# Fitting a nanobody to a charged helical surface

How can a binder grip a surface where greasy side chains lie among charged ones? Covering a leucine is usually favorable, but covering the glutamate next door strips away water that the binder must replace with polar partners. A helix-turn-helix domain protein from Pseudovibrio posed this problem, with Leu34, Val67, Ile68 and Leu71 set among glutamates, lysines and an arginine. All structures and binding effects described here were computed, and none was measured in a laboratory.

Target sequence: MEDNVPTPELEPEQTQPRAILDGWMTRAELAKELGVCVDTLGRWQTMRIGPPCVRTGRRVFYRRASVIEWLKQKEIRENRISNL

Starting nanobody: QVQLVESGGGLVQAGGSLRLSCAASGRTRYILVMGWFRQAPGKEREFVAAIKRKSGSTYYADSVKGRFTISRDNAKNTVYLQMNSLKPEDTAVYYCAAGYALGNYVRYEEDYDYWGQGTQVTVSS

The two are predicted to dock like this:
């Protein structure tokens, strides 16, 4: 299983399927995926305009499926221009 | 709504190269992944390659690793597939796809929401 991702992989990525967090993302991972700063996600959470998340200790996690749904809703809202 | 238009397909001899392009238009702001699938006659559509639009992370099917390179030009909302060392087995209709996939869930058709009409690649022996 060759690594086509630029991240240097220790042999563990496949072998450790991240089962406990499969389908979840850290704030840092999501920030990288969305192309925003980690602080931006924190501010969005405070303003209640960001994707749904769960705090566990000092970490914040985002469910992958919930973020995808949130992205689709943002696309819908952007497409709905107020006409009145 | 997002429209995807592929180009660059054609006929090439084995060992040759082709470069495919896929231009995305419409509401592309929240698209996070673009990729390529291919379908040979009588076979199911299979994953070829994908690239994350923000991070640049790339993913390849084992059958094309080392021969194909996916790249992007975010300013043009375009992705490219450089196909080198082509084999007759690479003959297929190549489809561009786009979606909202996160993490490494990029290899299945259901990970993508928008599809192009396809471009034919034919590799002669």
């Amino acid at each position: 299983m060759e690594d086509n991702v630029p991240t240097p992989e220790l042999e563990p990525e496949q072998t450790q399927p991240r089962a406990i967090l499969d389908g979840w993302m850290t704030r840092a991972e999501l920030a990288k995926e969305l192309g925003v700063c980690v602080d931006t996600l924190g501010r969005w959470q405070t303003m209640r305009i960001g994707p749904p998340c769960v705090r566990t200790g000092r970490r914040v996690f985002y469910r992958r499926a919930s973020v995808i749904e949130w992205l689709k809703q943002k696309e819908i809202r952007e497409n709905r221009i107020s006409n009145l | 709504q997002v429209q995807l238009v592929e180009s660059g397909g054609g006929l090439v001899q084995a060992g040759g190269s082709l470069r495919l392009s896929c231009a995305a238009s419409g509401r592309t702001r929240y698209i996070l992944v673009m990729g390529w699938f291919r379908q040979a006659p009588g076979k199911e559509r299979e994953f070829v390659a994908a690239i994350k639009r923000k991070s640049g992370s790339t993913y390849y099917a084992d059958s094309v690793k080392g021969r194909f390179t996916i790249s992007r030009d975010n300013a043009k909302n375009t992705v490219y597939l450089q196909m080198n060392s082509l084999k007759p087995e690479d003959t297929a209709v190549y489809y561009c796809a786009a979606g909202y996939a996160l993490g490494n869930y990029v290899r299945y058709e259901e990970d993508y929401d928008y599809w192009g009409q396809g471009t034919q690649v034919t590799v002669s022996s």

Numbering runs sequentially along each chain rather than following an antibody scheme. Mutated residues always belong to the nanobody, and the residues they touch belong to the target. Each design was built on the baseline, the best design up to that point.

## 1. Positions 32, 102 and 113

The first design put phenylalanine in place of Leu32, arginine in place of Leu102 and glutamate in place of Asp113. Leu32 had touched Leu34 and Leu71, Leu102 had nestled against Met25, Glu33, Arg64, Val67 and Ile68, and Asp113 had paired with Lys72.

The design ranked worse and was dropped. It had no reliable pose, so blame was hard to assign, though arginine plausibly suited the largely greasy site at 102 poorly.

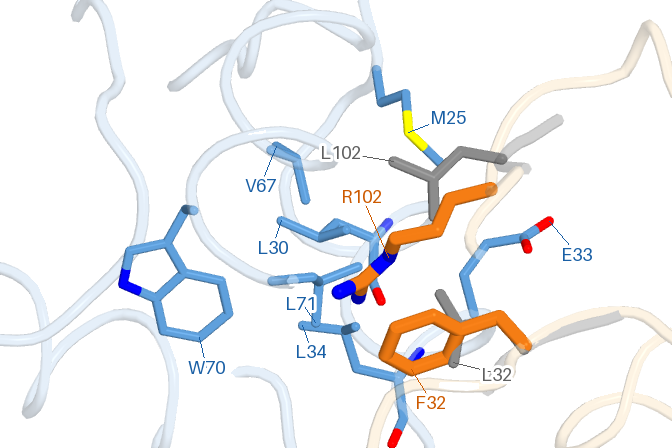
Arg102 and Phe32 overlaid on the earlier pose near target Met25, Leu34, Val67 and Leu71, with old side chains gray, new ones orange and target residues blue. The close-ups each come from a single predicted structure, whose polar contacts are dashed; the text goes by what most predictions agree on, which may be fewer bonds.

## 2. Positions 28, 29 and 111

Next came isoleucine in place of Thr28, lysine in place of Arg29 and glutamate in place of Asp111. Only Arg29 had a steady contact, a salt bridge to Glu78.

The predicted effect was positive, making this the baseline. The pose shifted, Lys29 kept the bridge and Ile28 found no steady partner. Glu111 formed a salt bridge to Arg64, perhaps thanks to its extra carbon, although no mutation was isolated.

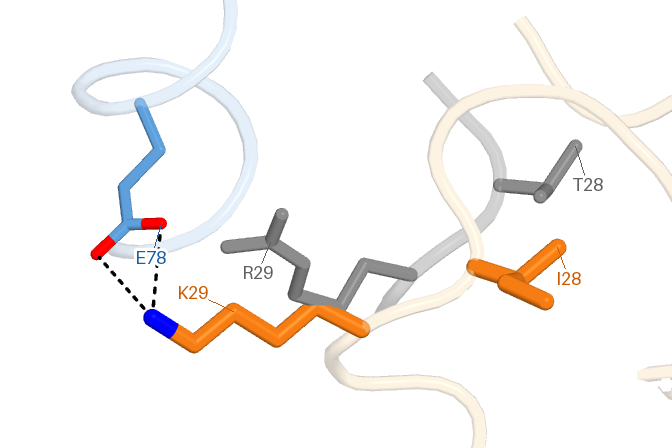
Lys29 and Ile28 with target Glu78.

## 3. Position 52

This design had asparagine in place of Lys52, which had formed a salt bridge with Glu33.

The modelled interaction got stronger, and the mutation was kept. Asn52 hydrogen-bonded to both the side chain and backbone of Glu33, while a shift in pose brought the nanobody's CDR1 loop against Glu75. A short amide may have fitted here more precisely than a flexible lysine.

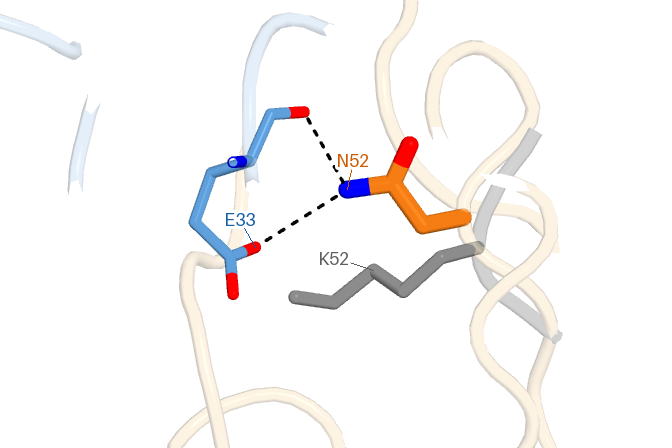
Asparagine in place of Lys52, beside target Glu33.

## 4. Positions 26 and 54

Tyrosine went in place of Gly26, which had no steady contact, and tryptophan in place of Lys54, which lay against Leu34.

The pair scored above the baseline and was carried forward. Tyr26 rested on Asn79, and Trp54 spread over Leu34, Trp70 and Leu71. Its broad ring probably shielded that hydrophobic patch better, though either mutation could have contributed.

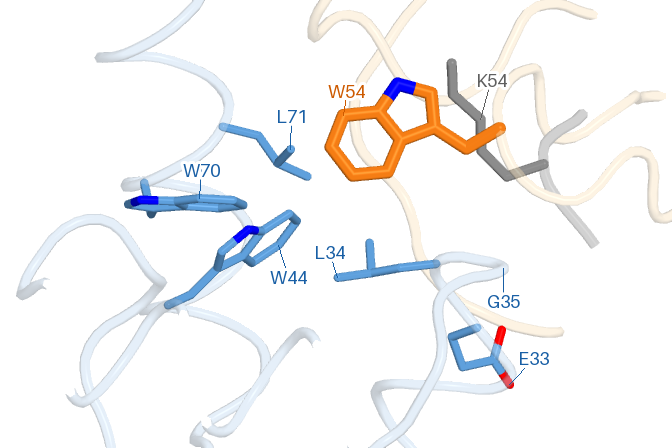
Tryptophan in place of Lys54, near target Leu34, Trp70 and Leu71.

## 5. Positions 29 and 105

Here glutamine stood in place of Lys29, and aspartate in place of Tyr105. Lys29 had touched Glu78 and bonded to Glu75 through its backbone, while Tyr105 had leaned on Arg64.

These mutations were predicted to impair binding severely and were discarded. Gln29 only grazed Glu78, and Asp105 made no lasting contact despite its complementary charge to Arg64. Losing the positive charge, the ring or both could explain the drop.

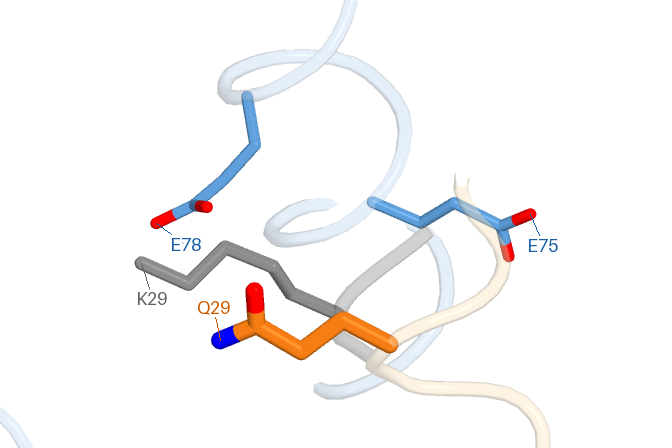
Glutamine in place of Lys29, with target Glu75 and Glu78.

## 6. Position 30

The sole mutation was leucine in place of Tyr30, which had lain across Leu71, Lys74 and Glu75.

The design ranked about level, so the baseline stood. Leu30 traded Leu71 for Glu78 and preserved a backbone hydrogen bond to Glu75. The aromatic ring was apparently dispensable.

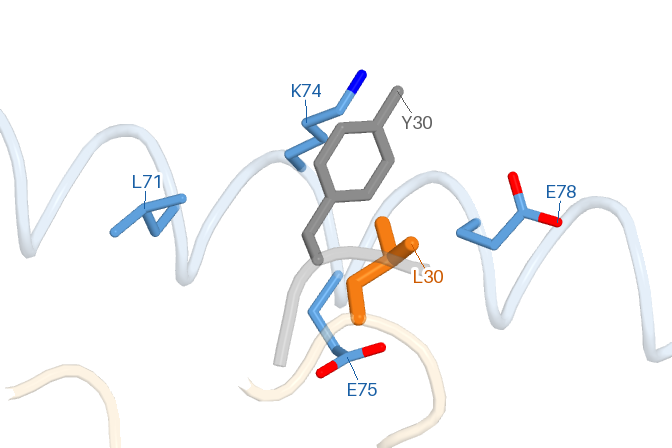
Leucine in place of Tyr30, along target Leu71, Lys74, Glu75 and Glu78.

## 7. Positions 29, 30 and 104

This design combined arginine in place of Lys29, leucine in place of Tyr30 and serine in place of Asn104. Lys29 had contacted Glu75 and Glu78, Tyr30 had covered Leu71, Lys74 and Glu75, and Asn104 had no regular partner.

It ranked better and became the baseline. Arg29 formed a salt bridge with Glu78 and hydrogen bonds to that residue's backbone, Asn79 and Ser82. With Leu30 neutral alone and Ser104 lacking contacts, arginine's several hydrogen-bond donors were the likeliest explanation. The starting arginine had made only the bridge, so the shifted pose probably mattered.

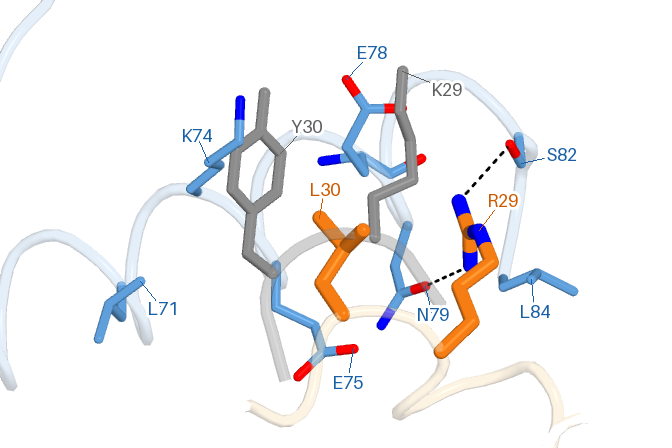
Leu30 and Arg29 near target Glu75, Glu78, Asn79 and Ser82.

## 8. Positions 107 and 108

Tyrosine in place of Arg107 was paired with aspartate in place of Tyr108. Neither original residue had steadily touched the target.

The predicted effect was negligible, and neither mutation was retained. The replacements also stayed clear of the interface, which likely explained the tolerance.

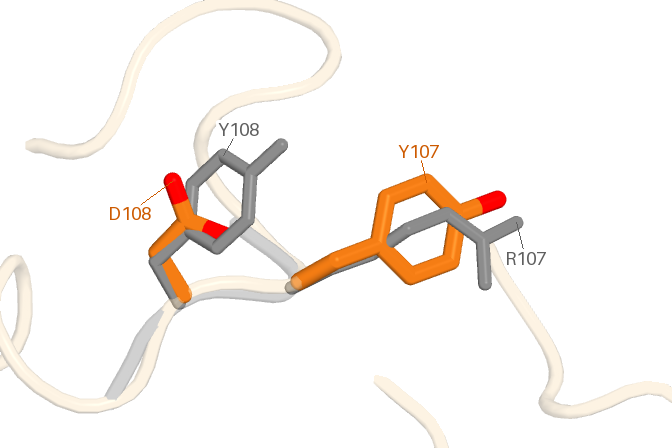
Tyr107 and Asp108, with no target residue close enough to draw.

## 9. Positions 26, 30 and 102

The mutations were arginine in place of Tyr26, isoleucine in place of Leu30 and arginine in place of Leu102. Tyr26 had by now settled on Leu84, Leu30 lay along Lys74, Glu75 and Glu78, and Leu102 contacted Glu33, Arg64, Val67 and Ile68.

Scoring far below the baseline, the design was rejected. As in design 1, no dependable pose emerged. Their shared Arg102 was the suspect, since it would bring positive charge against hydrophobic residues and the target's Arg64, but it was never tested alone.

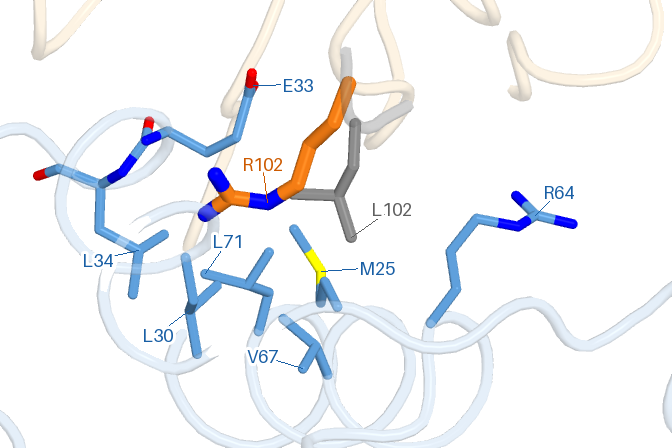
Arg102 overlaid on the earlier pose, near target Glu33, Arg64 and Val67.

## 10. Positions 26, 27 and 29

Phenylalanine went in place of Tyr26, lysine in place of Arg27 and valine in place of Arg29. The first two had touched Leu84, Arg27 had also bonded to Asn79, and Arg29 had held its network around Glu78.

The modelled interaction became much weaker, leaving the baseline intact. Phe26 and Val29 had no steady contacts, and Lys27 merely brushed Asn79 and Asn83. Valine's side chain cannot hydrogen-bond, which probably accounted for part of the loss.

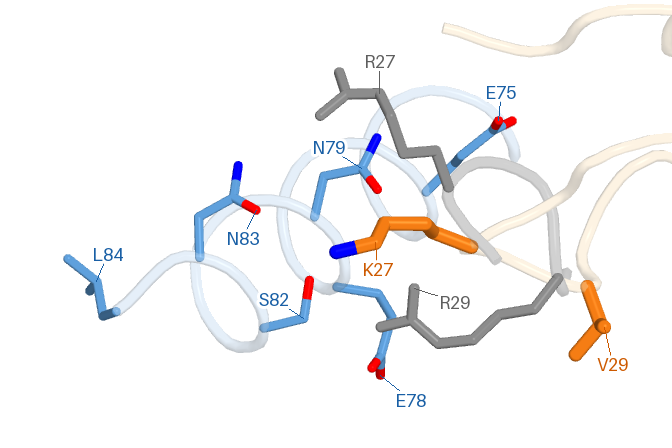
Val29 and Lys27 near target Glu78, Asn79, Asn83 and Leu84.

## 11. Position 54

This design restored lysine in place of Trp54, whose ring had covered Leu34, Leu71 and Lys74.

The predicted effect was strongly negative, so tryptophan stayed. Lys54 reached only Leu34, and several CDR1 contacts also disappeared. This single mutation showed tryptophan's importance in the model, probably as a hydrophobic anchor that steadied the wider interface.

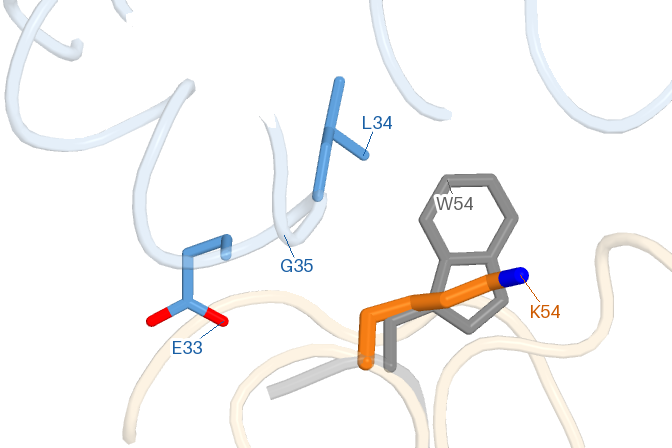
Lysine in place of Trp54 near target Glu33, Leu34 and Gly35, with the old binder overlaid on the new pose.

## 12. Position 110

Serine was tried in place of Glu110, which had no stable partner.

The ranking hardly moved, and the baseline remained. Ser110 found no partner either, suggesting that this charge mattered little.

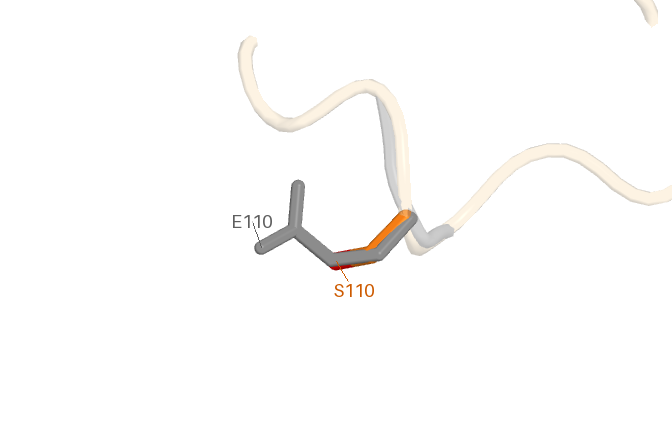
Serine in place of Glu110, with the old binder overlaid on the new pose and no target residue close enough to draw.

## 13. Positions 108 and 110

Aspartate in place of Tyr108 joined serine in place of Glu110, both at positions without steady contacts.

The design scored about even with the baseline and was set aside. Neither new side chain engaged the target, consistent with designs 8 and 12.

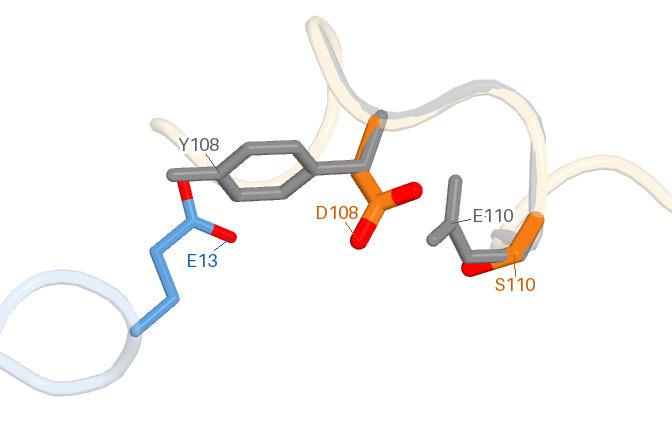
Asp108 and Ser110 with target Glu13.

## 14. Positions 26, 29 and 55

This design carried isoleucine in place of Tyr26, threonine in place of Arg29 and threonine in place of Ser55. Tyr26 had touched Leu84, Arg29 had linked Glu75, Glu78, Asn79 and Ser82, and Ser55 had skimmed Lys32, Glu33 and Gly35.

It ranked far worse and was not kept. Ile26 and Thr29 lost their predecessors' contacts, while Thr55 remained peripheral. Threonine probably lacked the reach and charge for Glu78, though the other mutations may have shared the blame.

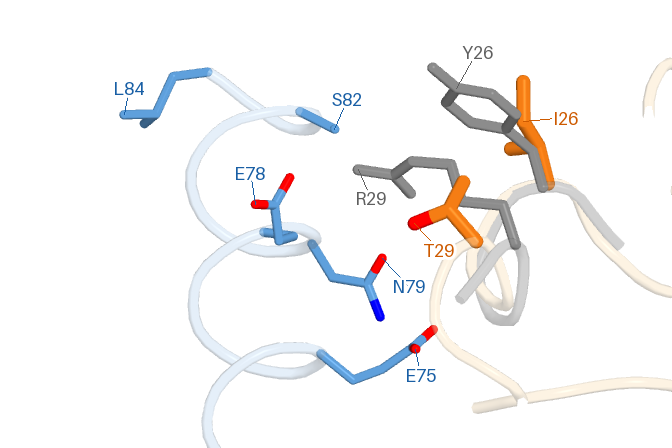
Thr29 and Ile26 near target Glu78, Asn79, Ser82 and Leu84.

## 15. Positions 26 and 54

Glycine returned in place of Tyr26, which had rested on Leu84, and lysine in place of Trp54, which had spanned Leu34, Leu71 and Lys74.

The combination was predicted to impair binding greatly, and the baseline held. Gly26 made no steady contact, and Lys54 again reached only Leu34. Because Lys54 alone had caused a large drop, the value of Tyr26 remained uncertain.

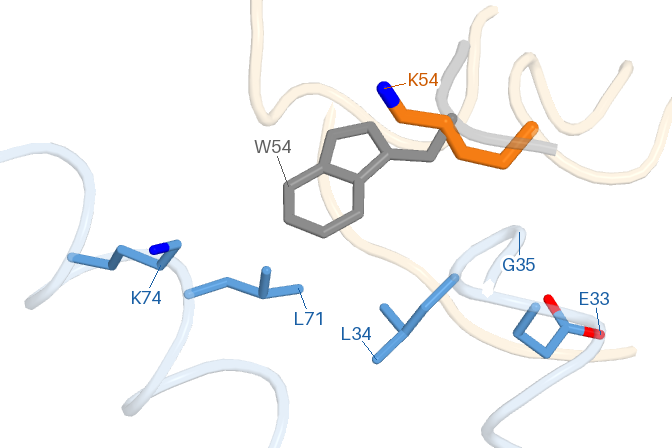
Lysine in place of Trp54, near target Leu34, Leu71 and Lys74.

## 16. Position 107

Tyrosine was tested alone in place of Arg107, which lacked steady contacts.

The modelled interaction was essentially unchanged, and the mutation was not adopted. Tyr107 stayed off the target, as in design 8.

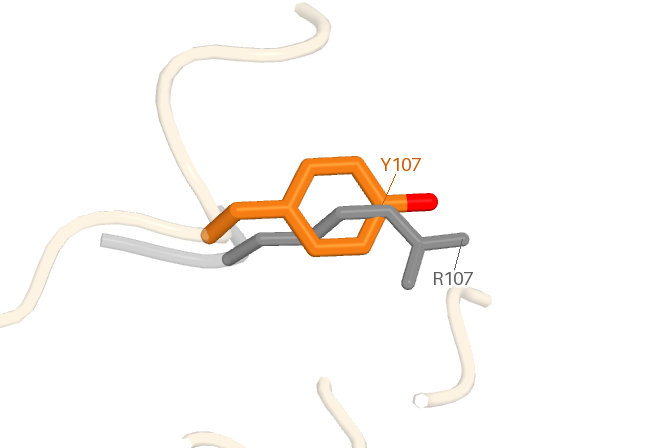
Tyrosine in place of Arg107, with no target residue close enough to draw.

## What this target wants

Design 7 was the best overall, ranking far above the start with a confidently predicted interface.

Final nanobody: QVQLVESGGGLVQAGGSLRLSCAASYRIRLILVMGWFRQAPGKEREFVAAINRWSGSTYYADSVKGRFTISRDNAKNTVYLQMNSLKPEDTAVYYCAAGYALGSYVRYEEEYDYWGQGTQVTVSS

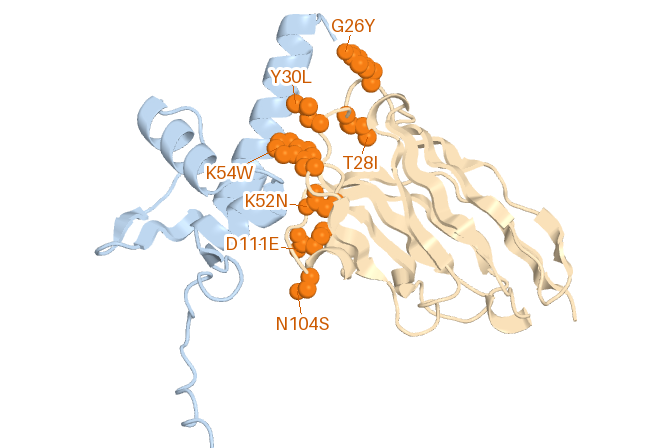
The final complex, with the target pale blue, the nanobody pale orange and side chains that differ from the start as orange spheres.

The predictions favored hydrophobic anchors flanked by well-placed polar groups. The clearest single-mutation evidence supported tryptophan at nanobody position 54, over the target's Leu34 and Leu71, and asparagine at 52, bonded to Glu33. Evidence from combined mutations favored leucine at 102, against Val67 and Ile68, and a long, positive side chain at 29 for Glu78, with arginine preferred in the final pose. Position 30 accepted leucine or tyrosine.

Other nanobody residues contributed contacts whose individual worth was not isolated: Tyr26 and Arg27 met Leu84, Tyr100 covered Leu71 and Lys72, Tyr105 and Glu111 engaged Arg64, and Asp113 paired with Lys72.

The predictions argued against lysine at 54 and, less directly, against arginine at 102 or a neutral residue at 29. The mutations tried at 107, 108 and 110, away from the interface, offered no clear predicted gain.